# Mutations at the interface of a minibinder and a DUF6907 protein

The target is a DUF6907 domain-containing protein from Streptomycetaceae. Its binding site spans loops, strands and helical segments, mixing acidic side chains with hydrophobic patches. The binder is a helical miniprotein of 65 residues.

Target sequence: MSTERAVTILLGNGETATVPEPAWCTTSHDEQVERLADVLHEGPEIGFTVRTPYGFAESLQAALGQFPFASDPELRVPAVTVLVGDSWERFSPAGVVELADGLVVYAGRLRALGVELAAILAAGR

Starting binder sequence: MSEEEREDLAKYKELKIELFILRIELRDARIRGADSRVIEDLEEQIKRVLRLMAIYQKRLFDYRN

The two are predicted to dock like this:
């Protein structure tokens, strides 16, 4: 039988809370959180590393995420969270599959744009 | 809008600016070949800002139910 770990978290008022920690959570919870509602469980992060002329850029950071004590009950349910631009977006399992399928389509469009550029440069125009 | 919501919105906007600045600093540090500890520190700061952005984004949603 699977059991859920517990973690003790320091709150902004100086009190502590002992809360369940899902098995997938890799957050240390070392840092104080202002409110119990702000407790955030995060899984391992994946990212998309993009090579640029001047180095690397990270984009589309994603991880499992959950606010177990949020006022909005939908935020209490674990989701795949993805940083789209500068906004975190939450995805159900079906939603993340749709996102992934869209990224495959986008990749094809980028390749086509690259072919177009190569033709332009070869023409010297 | 309550004072608390205004303060949280302002903090959220500050975090977005901080993220932008940290990304520029990380890029610049990589270009100049900075020590790996400098790079890792910037990466850690970015991760912390991203976590805080998630928290403040959630708070702003909570005000709207």

Binder helix 2 initially supplies most of the contacts, meeting target Glu34, Asp38, Glu42, Phe67, Leu75 and Trp88, among others. Helix 1 reaches target Arg35, Tyr54, Phe56 and Asp86. All structures and binding outcomes here are computed, not measured. Each round mutates the running best, and its mutations are carried forward only if predicted binding improves.

## Round 1: p.Glu4Ala

Binder Glu4, in helix 1, forms a salt bridge with target Arg35. From what the model says, p.Glu4Ala likely has no effect on binding. Alanine makes no lasting contact, suggesting that this bridge contributes little, as is common for ion pairs exposed to water.

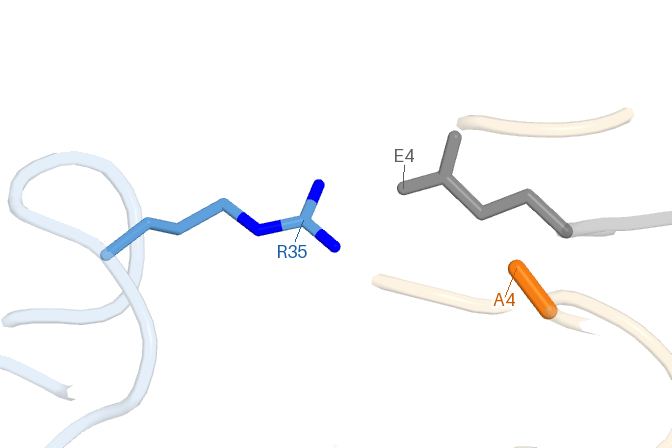
The p.Glu4Ala site and target Arg35, with the old side chain in gray, the new one in orange and the target in blue. Dashes in these pictures mark polar contacts in a single prediction; the description keeps to bonds found in a majority of the models.

## Round 2: p.Arg51Asn + p.Arg59Asp

In helix 2, binder Arg51 hydrogen-bonds to target Thr27 and pairs with Glu42, while binder Arg59 bridges target Glu34 and Asp38 beside Arg35. Checked in silico, the pair looks like a downgrade. The variant cannot be placed reliably on the target. Removing two positive charges and adding a negative one plausibly suits this acidic surface poorly, although the mutations cannot be judged separately.

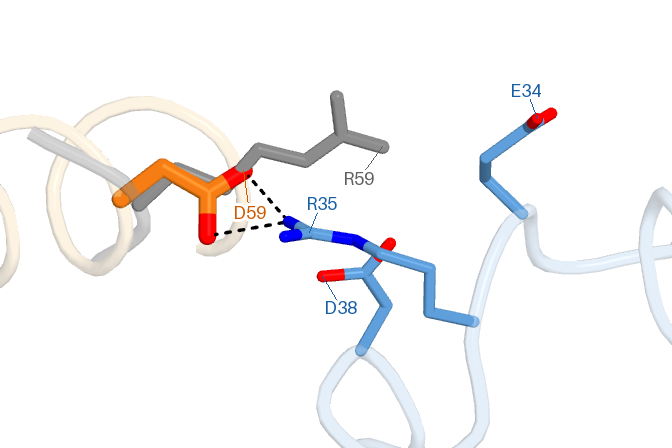
The p.Arg59Asp site with target Glu34, Arg35 and Asp38.

## Round 3: p.Leu50Met + p.Arg51Gln

Binder Leu50, in helix 2, rests against target Trp88 and hydrogen-bonds to it through the backbone; binder Arg51 engages target Thr27 and Glu42. When both mutations are introduced, the modelled complex is weaker. Its geometry is too uncertain to assign contacts. Either the more flexible methionine or a poorer interaction with target Glu42 could be responsible.

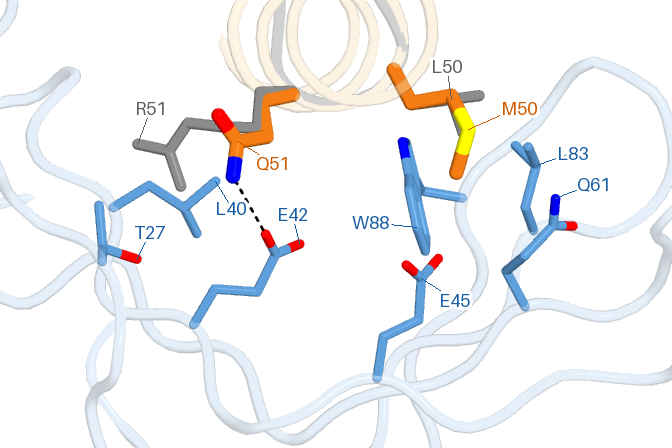
The p.Leu50Met + p.Arg51Gln sites with target residues including Thr27, Glu42, Leu83 and Trp88.

## Round 4: p.Ile55Phe

Binder Ile55, in helix 2, lies against target Asp38. By the model's reckoning, the p.Ile55Phe variant is a much weaker binder than the running best. No dependable bound arrangement emerges. A likely explanation is that the space holding a compact, branched side chain cannot accommodate a rigid aromatic ring.

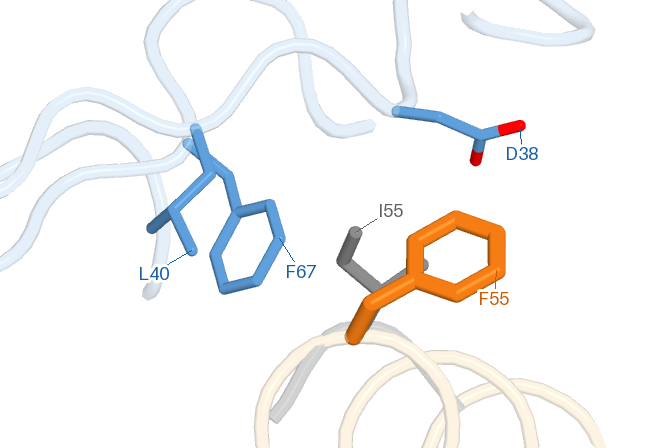
The p.Ile55Phe site with target Asp38, Leu40 and Phe67.

## Round 5: p.Lys58Tyr + p.Arg59Asn

Binder Lys58, in helix 2, hydrogen-bonds to the target Ala37 backbone, pairs with Asp38 and touches Phe67 and Leu75. Binder Arg59 bridges target Glu34 and Asp38. Introducing both mutations is predicted to lower binding sharply. The model finds no convincing placement, probably because neither neutral replacement can balance the charge around target Asp38.

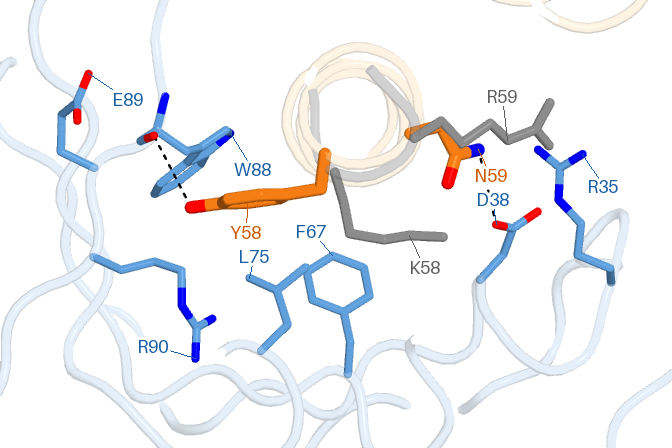
The p.Lys58Tyr + p.Arg59Asn sites with target residues including Arg35, Asp38, Phe67 and Leu75.

## Round 6: p.Glu4Gln + p.Ile31Val

At opposite ends of helix 1, binder Glu4 pairs with target Arg35 and binder Ile31 touches target Tyr54. Predicted binding after these mutations is, tentatively, unchanged. Val31 preserves the Tyr54 contact, while Gln4 disengages. Binder Asp8 now pairs with target Arg35 and binder Arg59 leans on target Glu34, which may compensate.

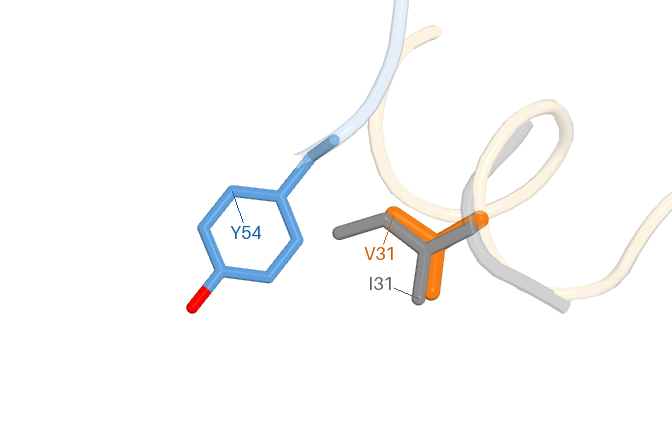
The p.Ile31Val site with target Tyr54.

## Round 7: p.Glu4Ser + p.Lys16His

Binder Glu4 and Lys16, both in helix 1, form salt bridges with target Arg35 and Asp86, respectively. According to the model, this pair likely leaves binding about the same. Ser4 only grazes Arg35, while His16 stays against Asp86 and hydrogen-bonds to its backbone. One polar interaction may be substituting for another at position 16.

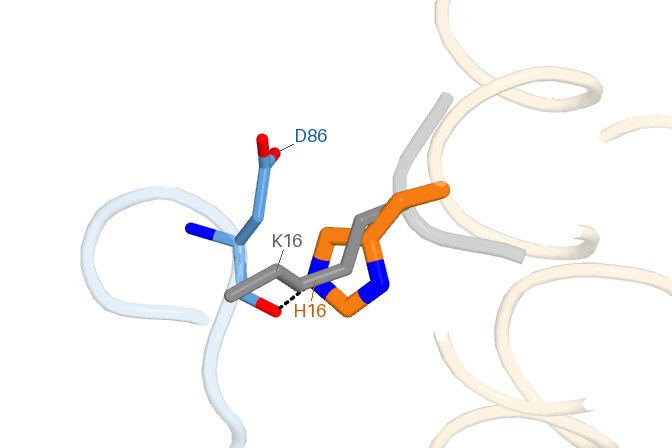
The p.Lys16His site with target Asp86.

## Round 8: p.Ile31Val + p.Leu50Val

Binder Ile31 contacts target Tyr54, and binder Leu50 contacts target Trp88. Tested in silico, shortening both looks like a step down. Both contacts survive, and Val50 also touches target Leu83, so the contacts do not explain the loss. Because Val31 is tolerated in round 6, suspicion falls on Val50, whose β-branching suits a helix less well than leucine does.

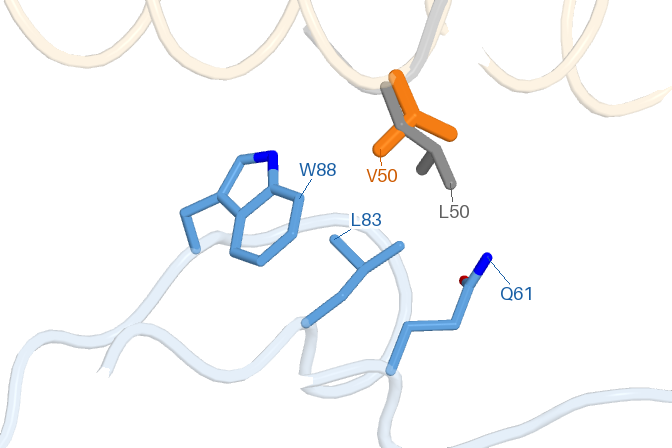
The p.Leu50Val site with target Gln61, Leu83 and Trp88.

## Round 9: p.Arg48Ile + p.Arg51Lys

In helix 2, binder Arg48 pairs with target Glu31, and binder Arg51 engages target Thr27 and Glu42. With both mutations introduced, the modelled complex is about as tight as before. Ile48 has no persistent partner, while Lys51 retains only the Glu42 salt bridge. The interactions with target Glu31 and Thr27 therefore appear dispensable.

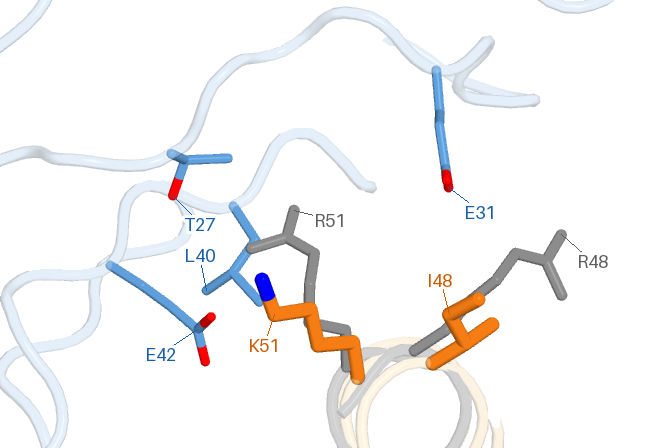
The p.Arg48Ile + p.Arg51Lys sites with target Thr27, Glu31, Leu40 and Glu42.

## Round 10: p.Leu50Trp + p.Ala54Met

Binder Leu50 and Ala54, a turn apart in helix 2, both sit against target Trp88. The model rates this variant a weaker binder than the running best. Trp50 contacts target Gln61 and Leu83 but loses both the packing and the backbone hydrogen bond with Trp88. Met54 touches target Leu40 and Trp88, and binder Arg51 no longer lies against target Glu42. The added bulk may keep the helix from seating closely.

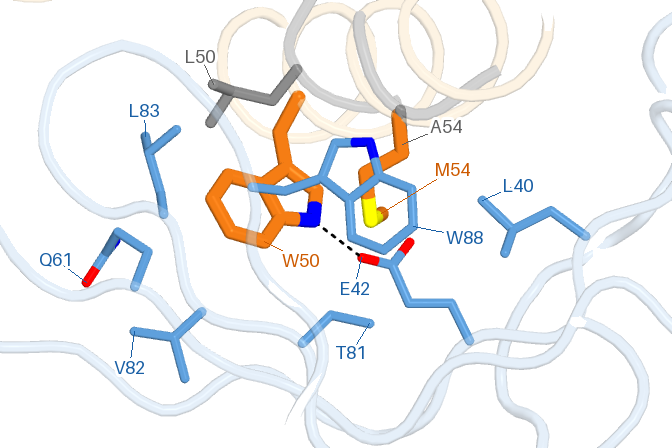
The p.Leu50Trp + p.Ala54Met sites with target residues including Leu40, Gln61, Leu83 and Trp88.

## Round 11: p.Lys58Arg

Binder Lys58 reaches target Asp38 and the Ala37 backbone while lying against Phe67 and Leu75. Introducing p.Lys58Arg is expected to raise binding, and the variant replaces the starting design as the running best. Arg58 keeps all these interactions and adds packing against Ala37. Its broad, flat guanidinium group probably fills the site better while preserving the charge. A bridge between binder Asp8 and target Arg35 also appears, although it brings no evident gain in round 6.

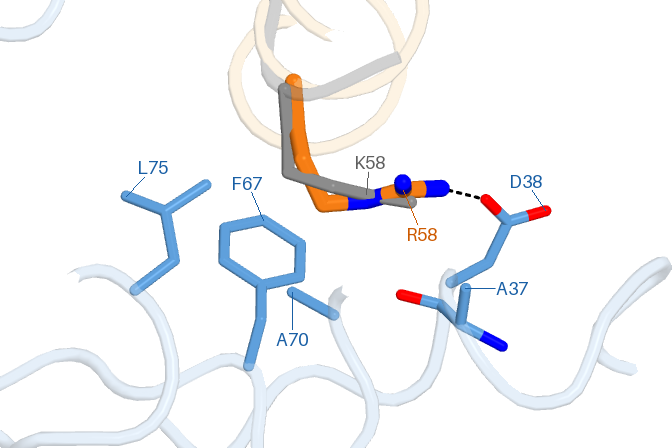
The p.Lys58Arg site with target Ala37, Asp38, Phe67, Ala70 and Leu75.

## Round 12: p.Gln57Ile

Binder Gln57, in helix 2, hydrogen-bonds to target Ser87 and the Trp88 backbone, and also rests on Trp88. Predicted binding after p.Gln57Ile is, tentatively, much reduced. Ile57 makes no stable contact. Binder Lys16 also loses its bridge to target Asp86, and binder Arg51 its packing against target Glu42. The isoleucine side chain cannot form hydrogen bonds, so the mutation likely removes an anchor that positions the binder.

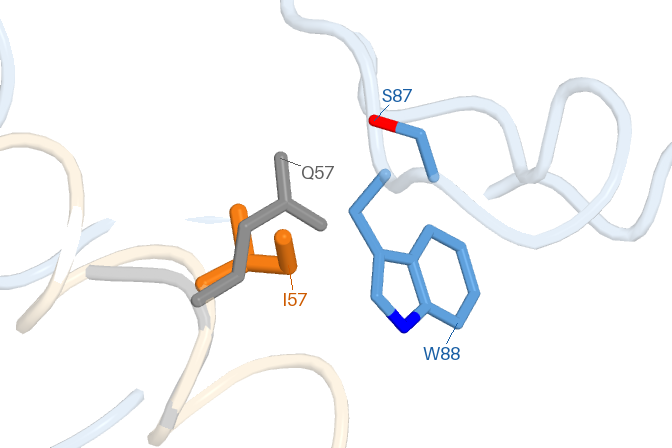
The p.Gln57Ile site with target Ser87 and Trp88.

## Round 13: p.Leu19Phe + p.Arg51His

Binder Leu19, in helix 1, has no regular target partner, and in the running best Arg51 simply rests against target Glu42. From what the model says, the pair likely enhances binding, and both mutations are carried forward. Phe19 reaches target Leu83, while His51 fits against target Leu40 and Glu42 and hydrogen-bonds to the latter. Either ring could improve the fit enough to outweigh a lost hydrogen bond between binder Gln57 and target Ser87.

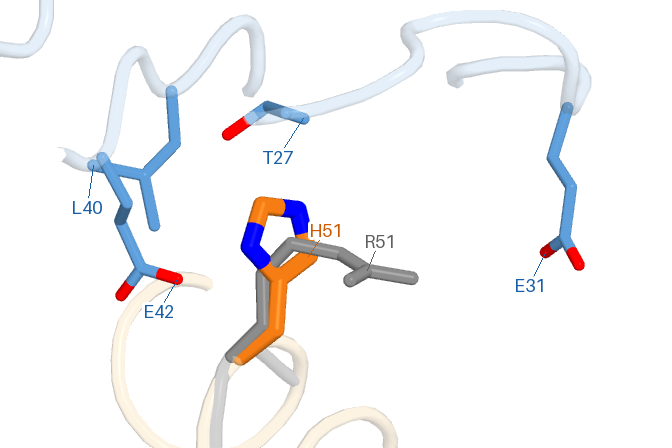
The p.Arg51His site with target Thr27, Glu31, Leu40 and Glu42.

## Round 14: p.Tyr12Leu + p.Tyr56Phe

Binder Tyr12, in helix 1, now only brushes target Asp86 and Ser87, and binder Tyr56, in helix 2, makes no sustained contact. Checked in silico, the pair looks like a wash. Neither replacement engages the target, although binder Asp62 gains a hydrogen bond to target Ser71. Both tyrosine hydroxyls seem expendable.

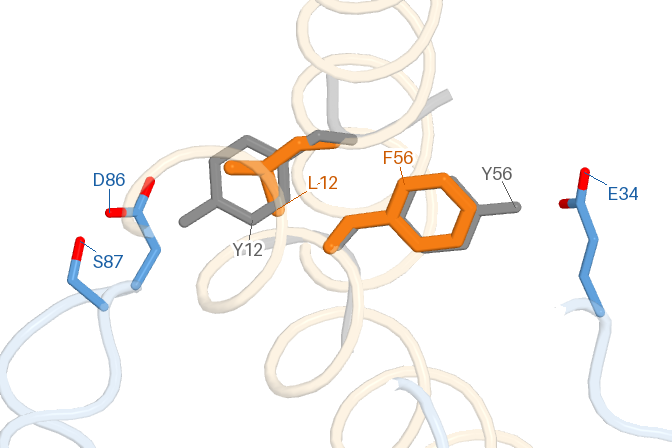
The p.Tyr12Leu + p.Tyr56Phe sites with target Glu34, Asp86 and Ser87.

## Round 15: p.Phe19Leu + p.Phe61Met

Binder Phe19 contacts target Leu83, and binder Phe61, in helix 2, skims target Asp72. When both are replaced, the computed complex is essentially no different in strength. Neither new residue holds a contact. Binder Arg23 gains a hydrogen bond to target Gln61, while binder Ile31 leaves target Tyr54. Tolerance of the return to Leu19 suggests that His51 matters more in round 13, though the accompanying mutation prevents a clean assignment.

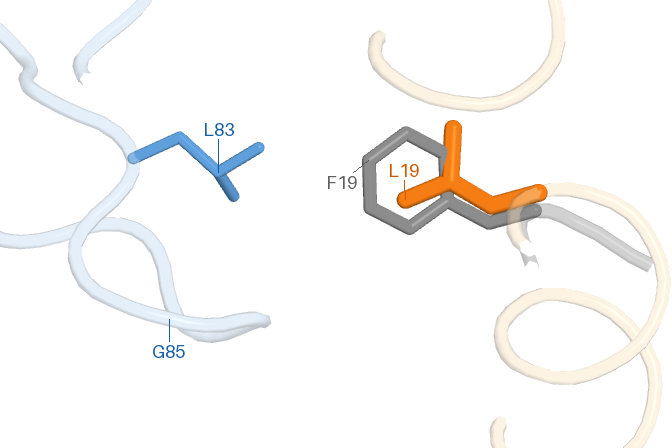
The p.Phe19Leu site with target Leu83 and Gly85.

## Round 16: p.Phe20His + p.Asp62Glu

Binder Phe20, in helix 1, lacks a consistent contact, and Asp62, late in helix 2, scarcely reaches target Ser71. By the model's reckoning, this variant is a stronger binder than the running best, which it replaces. His20 touches and hydrogen-bonds to target Asp86. Glu62 lies against target Ala70, Ser71, Asp72 and Leu75, hydrogen-bonding to the Ser71 side chain and the Ser71 and Asp72 backbone. Binder Phe19 and Phe61 gain contacts with target Asp86 and Leu75, respectively. Glutamate's extra methylene probably brings its carboxylate within reach of the loop, but either mutation could account for the gain.

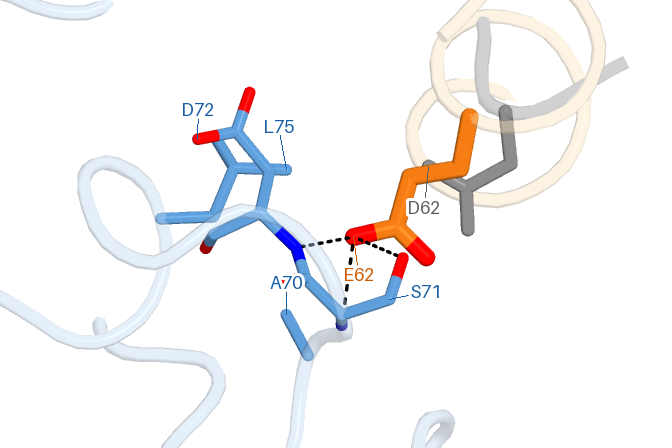
The p.Asp62Glu site with target Ala70, Ser71, Asp72 and Leu75.

## Round 17: p.Ile17Ala + p.Leu42Ile

Neither binder Ile17, in helix 1, nor Leu42, in helix 2, touches the target consistently. Introducing both mutations is predicted to leave binding intact. The replacements also stay out of the interface, which likely explains the tolerance. Binder Phe61 loses a contact with target Asp72 at no apparent cost.

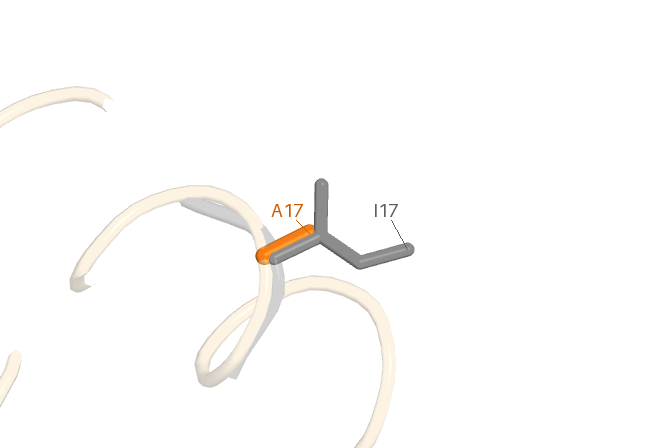
The p.Ile17Ala site, with no target residue near enough to be drawn.

## Round 18: p.Tyr12His + p.Arg59Tyr

Binder Tyr12 lightly touches target Asp86 and Ser87, while binder Arg59 bridges target Glu34 and Asp38 close to the like-charged Arg35. Predicted binding after these mutations is, tentatively, greatly reduced. His12 makes no lasting contact. Tyr59 hydrogen-bonds to target Arg35 and Asp38 but forms no salt bridges. Binder Ile55 gains contact with target Phe67, whereas binder Asp8 loses its bridge to target Arg35 and binder Phe61 its packing against target Asp72 and Leu75. Since position 12 tolerates leucine in round 14, the lost charge at 59 is the likelier cause.

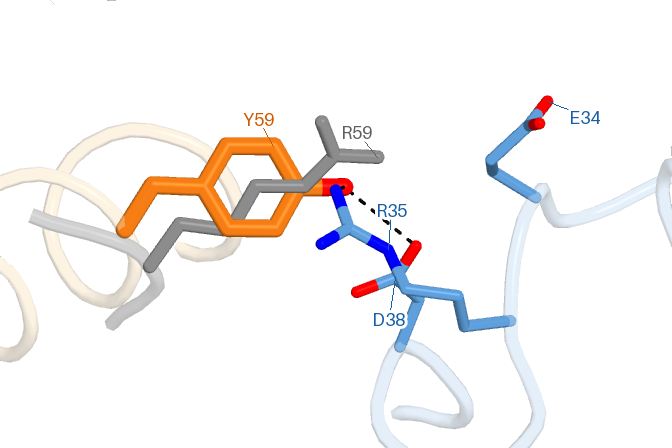
The p.Arg59Tyr site with target Glu34, Arg35 and Asp38.

## The resulting design and the target's preferences

The overall best is the round 16 design, p.Leu19Phe + p.Phe20His + p.Arg51His + p.Lys58Arg + p.Asp62Glu, which is predicted to bind far better than the start and has a confidently modelled interface.

Final binder sequence: MSEEEREDLAKYKELKIEFHILRIELRDARIRGADSRVIEDLEEQIKRVLHLMAIYQRRLFEYRN

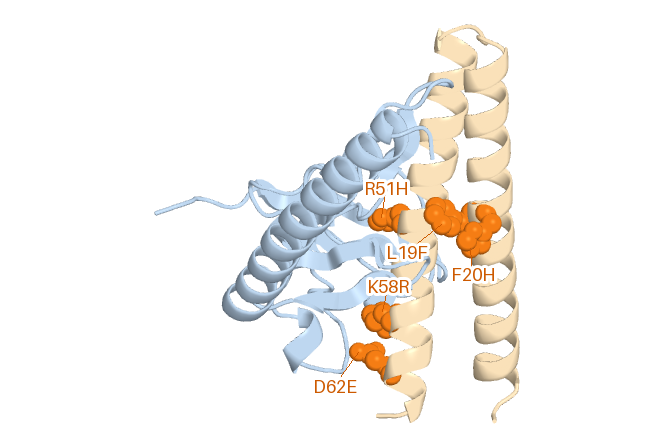
The whole final complex, with the target in pale blue, the binder in pale orange and side chains that differ from the start as orange spheres.

The predictions favor an interface carried by binder helix 2. Around target Glu34 and Asp38, they favor positive charge at binder positions 58 and 59, with arginine preferred to lysine at 58, and a compact Ile55 alongside. Against target Trp88, they favor binder Leu50, a small Ala54 and the hydrogen-bonding amide of Gln57. Paired mutations support a histidine at 51 that interacts with target Glu42, a glutamate at 62 that reaches the target Ser71 loop, and a histidine at 20 beside target Asp86.

Binder positions 4, 12, 31 and 48 appear tolerant of the replacements tested. The changes to avoid, on these predictions, are an aromatic ring at 55, a hydrophobic replacement for Gln57, reshaping the side chains at 50 and 54, and removing the positive charges that face target Asp38.